The target is a DUF4189 domain-containing protein from Lysobacter, possibly a single domain of it.

Target sequence: MYPPAIALTVLVVMSFAPFGSAHASCDMQRGNGWQGCAEQPQAATVYYDRWGAIATDESNGAFGTAEWIARKDGAEKKALKECRKNRGVDCAIKFTYRNECASVITGTRMNYFQSSASDQEAVSHGMSRCQKEDSDCKVFYVGCSLARKGI

Starting nanobody (VHH): DVQLVESGGGLVQPGGSLRLSCAASGFTLSDYTAGWFRQAPGKEREFIGAILKNSDTTFYAVSEWGRFTISRDNSKNTLYLQMNSLRPEDTAVYYCAASKNVGSLRRGEPDYWGQGTLVTVSS

The site spans a helical patch of the target, with Asp119, Gln120, Val123 and Ser124, and a strand surface made of Glu67 and the stretch from Lys138 to Cys144. Numbering is sequential along each chain and follows no antibody scheme. Every structure and binding effect described here is computed, not measured.

In the starting model, the binder's CDR2 lies across helix and strand, its CDR3 reaches from target Asp119 to Glu67, and its framework Trp65 rests on target Phe140. Each variant is compared with the parent, the best design up to that point.

The first variant is L52T+G103S. Leu52 in CDR2 leans on target Val123, and Gly103 in CDR3 just grazes target Cys144. The pair is predicted to be severely damaging, and no reliable complex emerges. A shorter, more polar residue at 52 may give up useful hydrophobic contact, but this variant cannot separate the two replacements.

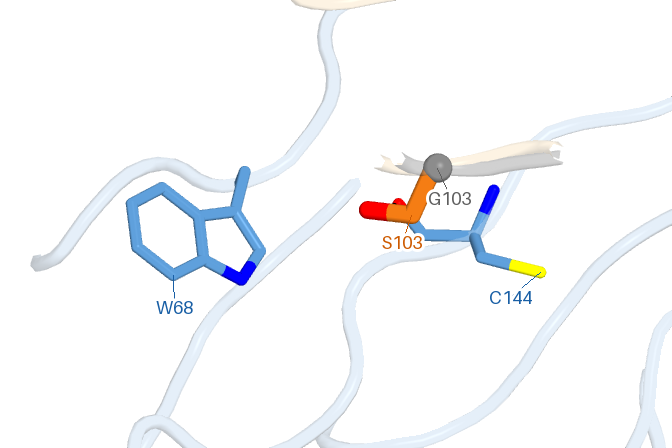
G103S near target Trp68 and Cys144, with the old side chain in gray, the new one in orange and target residues in blue. Dashes in these pictures mark polar contacts in a single prediction; the description keeps to bonds found in a majority of the models.

S30G+K53R changes CDR1 Ser30, which has no stable partner, and CDR2 Lys53, which lies against target Gln120 and makes a backbone hydrogen bond to it. The variant outperforms in silico and becomes the parent. Arg53 keeps those contacts, adding another hydrogen bond to Gln120 and a salt bridge to target Asp119, and binder Leu52 now touches both residues. Gly30 finds no steady partner either, so the arginine is the likelier contributor, though it is not tested alone.

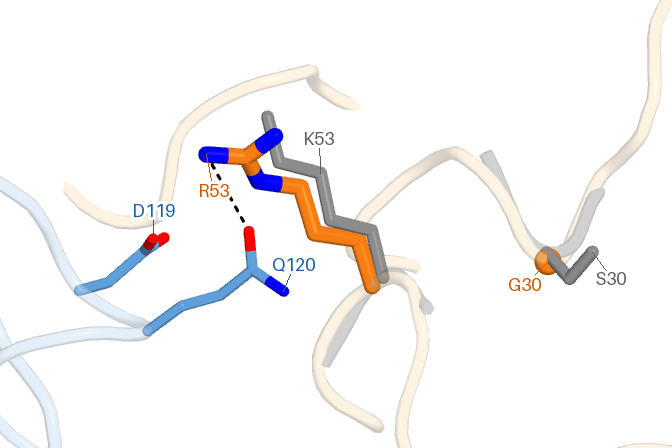
S30G+K53R with target Asp119 and Gln120.

Next is L52K+V102H. Binder Leu52 contacts target Asp119, Gln120 and Val123. Val102 in CDR3 sits among target Asp119, Val142 and Gly143, with a backbone hydrogen bond to the aspartate. This is a far poorer predicted binder, and it cannot be placed with confidence. Larger, polar side chains probably fit badly in one or both spaces, even with an acid nearby.

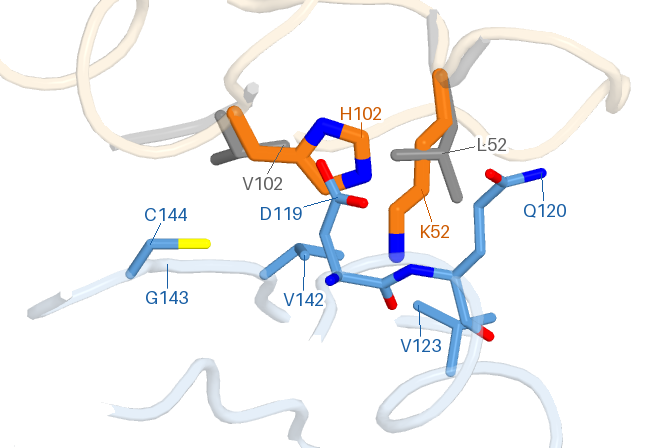
L52K+V102H laid onto the parent's pose, with target Asp119, Gln120, Val123, Val142 and Gly143.

R53E+R107L replaces the binder arginine that engages target Asp119 and Gln120, along with CDR3 Arg107, which rests on target Trp68. By the score it is greatly inferior. No dependable binding mode is found. Glutamate at 53 would plausibly repel Asp119, and the loss of positive charge at 107 may add to the cost.

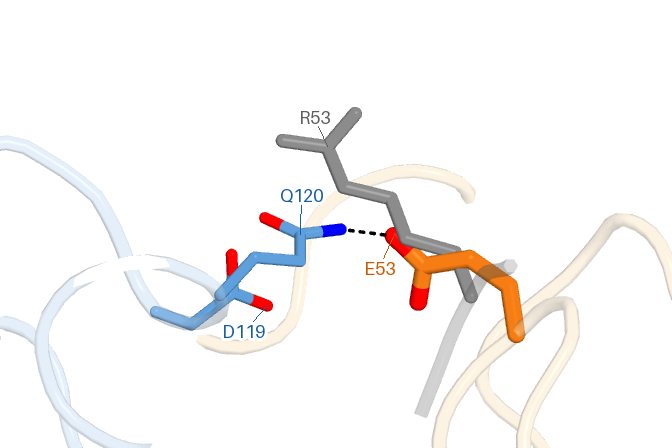
R53E beside target Asp119 and Gln120.

In F59D+R107K, the outgoing residues are CDR2 Phe59, against target Val142, and Arg107, against target Trp68. The variant underperforms badly in silico, leaving its position on the target unresolved. Lysine preserves the charge at 107, so suspicion falls mainly on the carboxylate facing a hydrophobic stretch of strand.

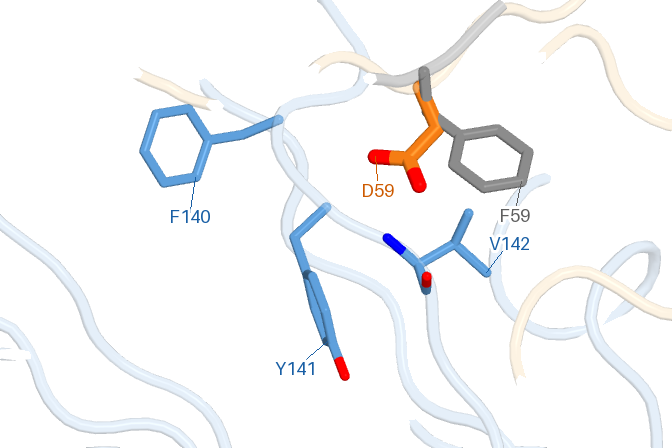
F59D with target Phe140, Tyr141 and Val142.

N101Y alters CDR3 Asn101, which only brushes target Asp119 and Leu146. The replacement is predicted to be highly damaging, and the model settles on no convincing complex. Such faint contacts do not explain the result; the ring may lack room, or the asparagine may help shape the loop.

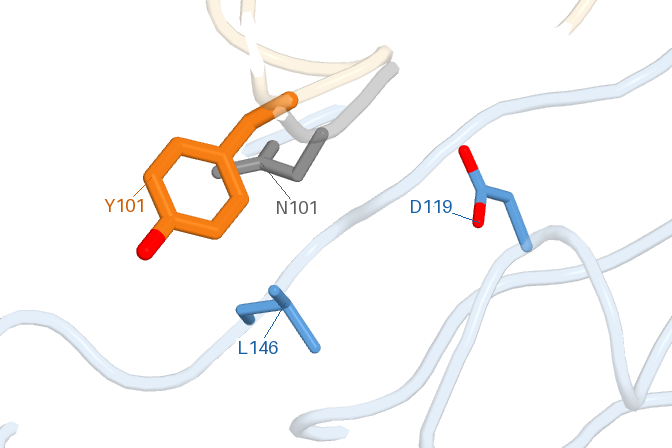
N101Y near target Asp119 and Leu146.

R106F+E109N changes two CDR3 residues. Arg106 forms a salt bridge with target Glu67, lies on Tyr141 and hydrogen-bonds to the backbone of Val142, while binder Glu109 has no steady contact. The result is a poorer predicted binder. It adopts a different pose, with Phe106 against target Val139 and Val142. A phenyl ring can supply neither polar interaction, which suggests that they help orient the loop.

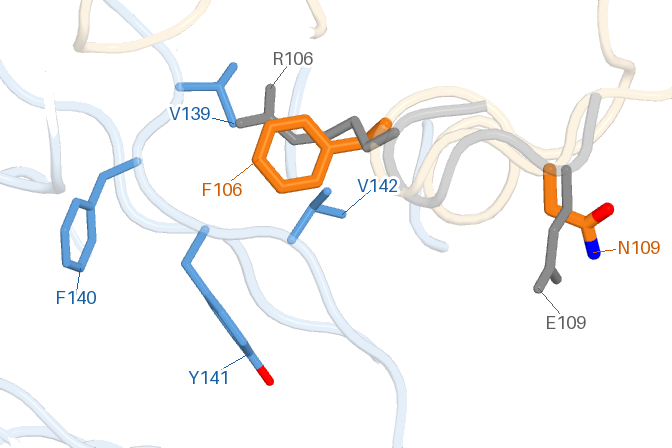
R106F+E109N, with the parent laid onto the new pose, by target Val139, Phe140, Tyr141 and Val142.

T57V exchanges a hydroxyl for a methyl on CDR2 Thr57, which touches target Val139. It is predicted to be tolerated, with essentially no change, and the parent is kept. Val57 contacts both Val139 and Val123 of the target, but the added contact is apparently too modest to matter.

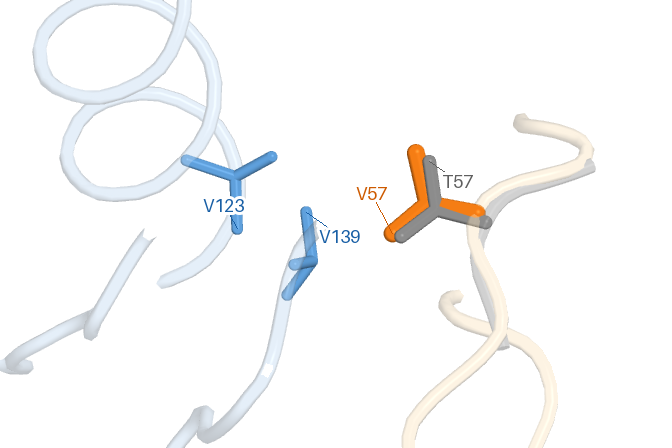
T57V with target Val123 and Val139.

R106K+R107Y replaces binder Arg106, the partner of target Glu67, Tyr141 and Val142, and Arg107, the neighbor of target Trp68. The variant is inferior by the score. Lys106 retains the salt bridge and backbone hydrogen bond but loses Tyr141, and Tyr107 lies against Glu67. In CDR2, Leu52 parts from target Asp119 and Gln120, and Arg53 loses its salt bridge. Arginine's flat guanidinium at 106, the charge at 107, or both may help seat the whole binder.

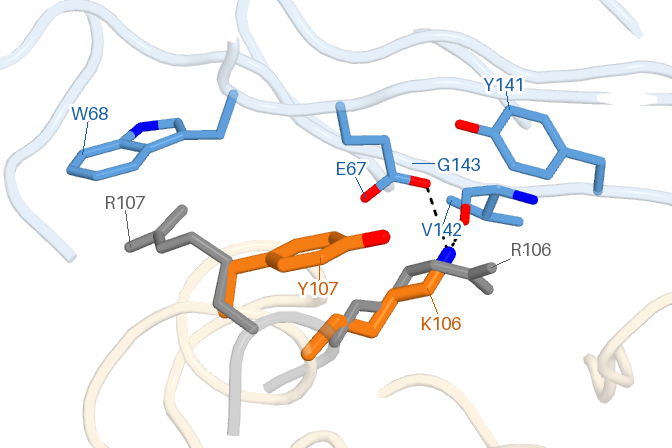
R106K+R107Y with target Glu67, Trp68, Tyr141 and Val142.

T33R+G103S involves two marginal contacts, those of CDR1 Thr33 with target Asp119 and of binder Gly103 with target Cys144. The combination is predicted to be advantageous and is carried forward. Arg33 forms a salt bridge with Asp119, while Ser103 hydrogen-bonds to target Glu67 and the Cys144 backbone. Binder Arg107 now pairs with Glu67 too, Phe59 gains target Val139, and Thr57 shifts from Val139 to Val123. Binder Arg53 gives up its salt bridge and its packing against Gln120. Either replacement could contribute, and the fit of Ser103 here points to L52T as the likely liability in the first variant.

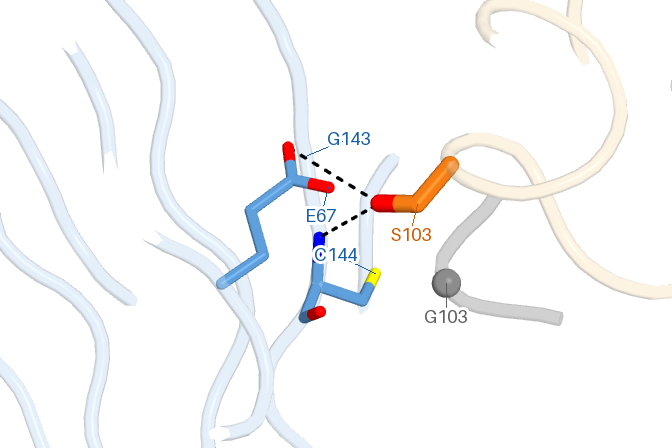
G103S with target Glu67, Gly143 and Cys144.

R33N replaces only the arginine newly paired with target Asp119. It underperforms by a wide margin in silico. Asn33 scarcely reaches the aspartate, and binder Leu52 loses Asp119 and Gln120. Binder Arg53 recovers its earlier contacts without rescuing the design, so a long, positive side chain at 33 appears important in its own right.

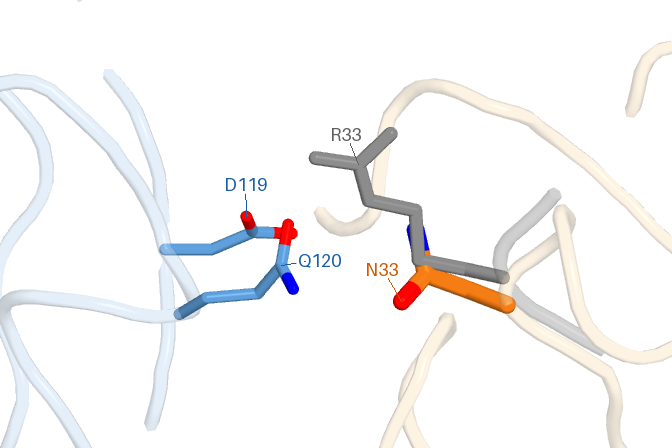
R33N near target Asp119 and Gln120.

R33T+L52F returns that salt-bridging arginine to threonine and enlarges binder Leu52, which sits against target Asp119, Gln120 and Val123. The predicted binder is much poorer, with no trustworthy placement. Threonine at 33 allowed a defined complex in earlier parents, so crowding of the helix by the phenyl ring may compound the loss of charge.

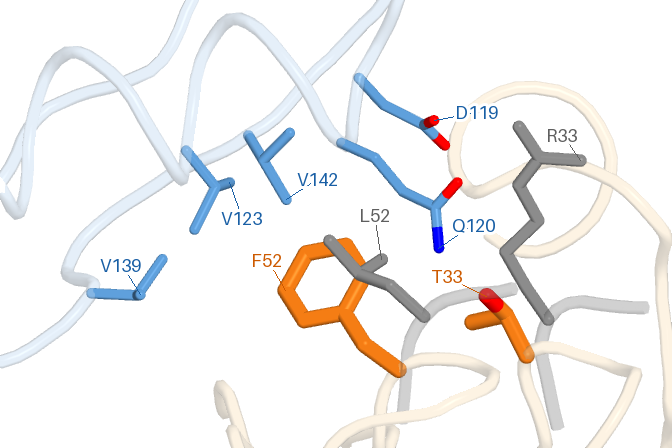
R33T+L52F with target Asp119, Gln120, Val123, Val139 and Val142.

T57F+V102R changes binder Thr57, now on target Val123, and Val102, still among target Asp119, Val142 and Gly143. The score puts it far below the parent, and no credible complex forms. Both side chains grow considerably, and either could obstruct a close approach.

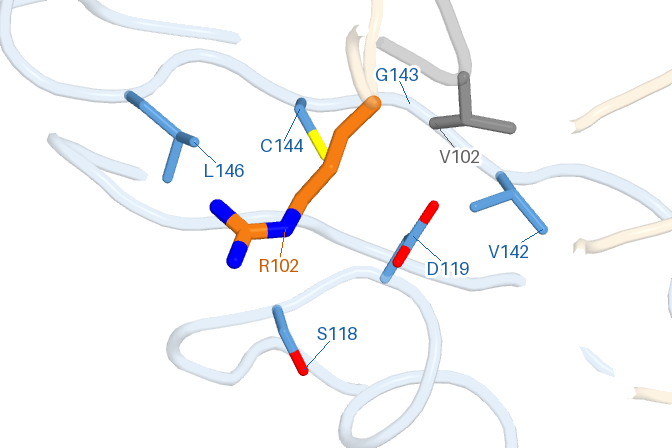
V102R among target Asp119, Val142, Gly143, Cys144 and Leu146.

In R53W+T57L, the old binder residues supply a backbone hydrogen bond to target Gln120 and a contact with target Val123, respectively. This variant underperforms in silico. Trp53 spreads over Asp119, Gln120 and Val123 without that hydrogen bond, and Leu57 touches target Met127 instead. Binder Leu52 loses Asp119 and Gln120, and framework Val62 loses target Phe140. The added bulk seems to buy new contacts by displacing existing ones.

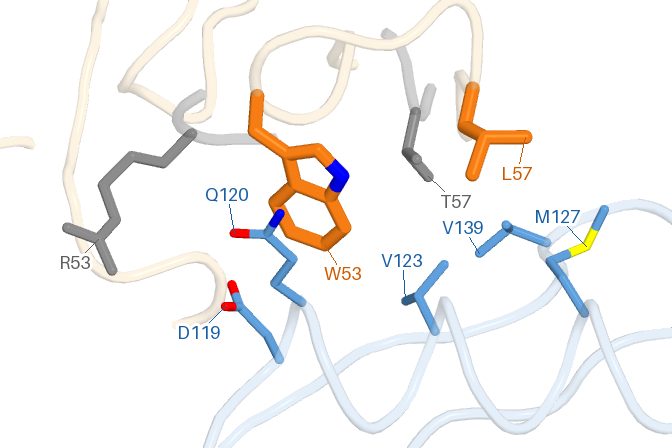
R53W+T57L with target Asp119, Gln120, Val123 and Met127.

T57I changes only the threonine resting on target Val123. It is superior by the score and becomes the parent. Ile57 keeps Val123 and also reaches target Gln120. Isoleucine shares the beta branching of threonine and valine but extends one carbon further, which may be why it helps where valine, in an earlier parent, makes no difference.

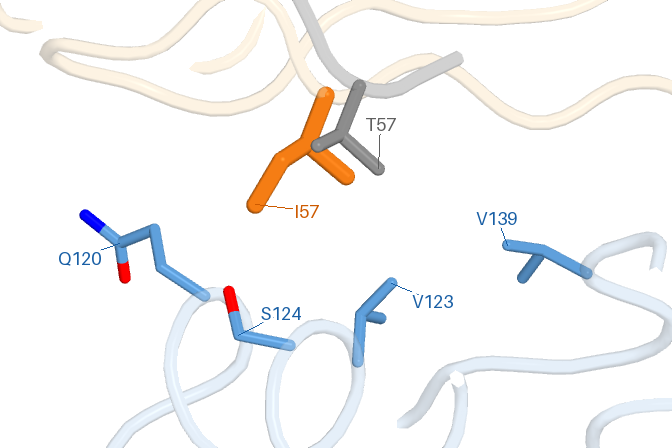
T57I with target Gln120, Val123, Ser124 and Val139.

V102R now appears alone, at the binder valine next to target Asp119, Val142 and Gly143. The prediction is one of severe damage, with no well-defined pose. The space probably suits a compact nonpolar residue, however attractive Asp119 might look as an arginine partner. This replacement could by itself account for the result of T57F+V102R.

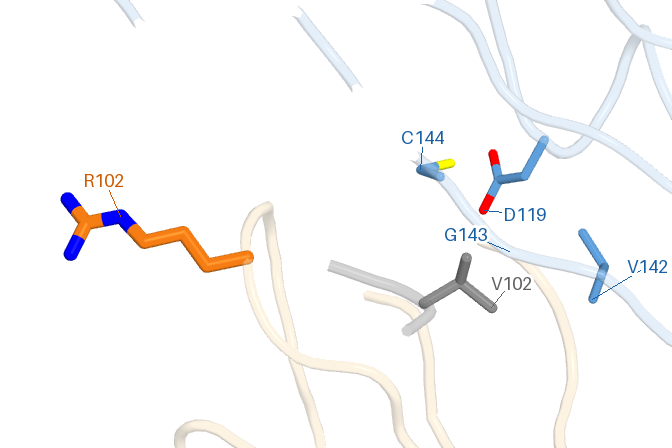
V102R laid onto the parent's pose, with target Asp119, Val142, Gly143 and Cys144.

R33V+R107K replaces the binder arginines that form salt bridges with target Asp119 and Glu67, respectively. It is a far poorer predicted binder. Lys107 keeps its bridge, whereas Val33 hardly meets Asp119. As with R33N, the missing charge pair at 33 is the likely cause.

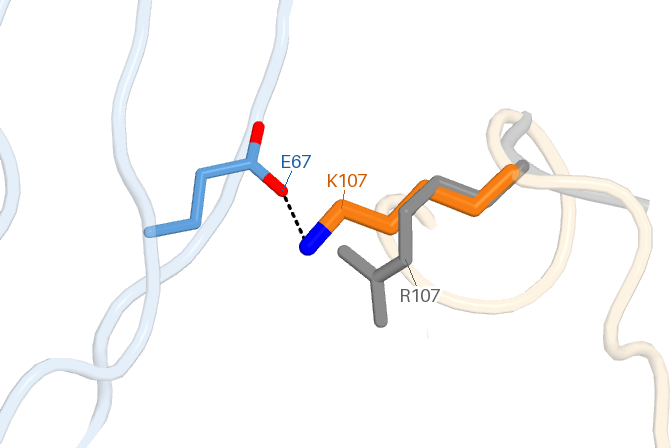
R107K beside target Glu67.

The best design overall carries S30G+T33R+K53R+T57I+G103S. It is a far better predicted binder than the starting nanobody, and its interface is modelled with confidence.

Final sequence: DVQLVESGGGLVQPGGSLRLSCAASGFTLGDYRAGWFRQAPGKEREFIGAILRNSDITFYAVSEWGRFTISRDNSKNTLYLQMNSLRPEDTAVYYCAASKNVSSLRRGEPDYWGQGTLVTVSS

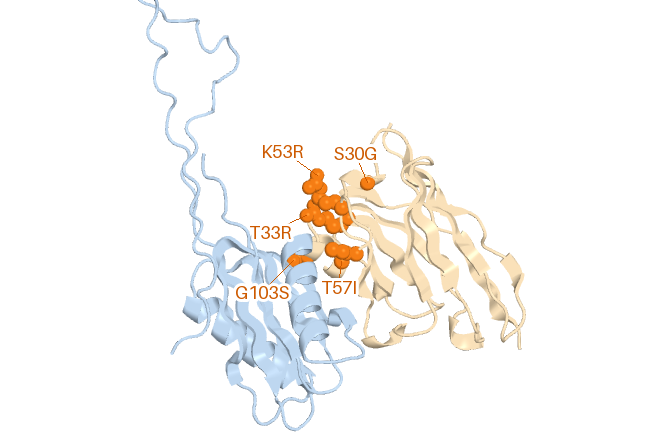
The whole final complex, with the target in pale blue, the binder in pale orange and side chains that differ from the start as orange spheres.

The predictions favor a binder that answers both acidic residues of the site. Target Asp119 is best met by arginine at binder position 33. Target Glu67 takes Arg106, Arg107 and the hydroxyl of Ser103, with Ser103 and Arg106 also hydrogen-bonding to the target's strand backbone. Arginine is the preferred residue among those tried at binder position 53, where a backbone hydrogen bond holds target Gln120.

Alongside these polar anchors, the models favor nonpolar side chains of fitting size: Leu52 and Ile57 against the helix, Phe59 on target Val139 and Val142, a compact Val102 beside target Val142 and Gly143, and framework Val62 and Trp65 on target Phe140. They argue most directly against a short, neutral residue at 33, tyrosine at 101 and arginine at 102. With less certainty, because the replacements come in pairs, they also discourage changing Leu52 or Arg106, placing an acid at 53 or 59, and adding bulk at 53.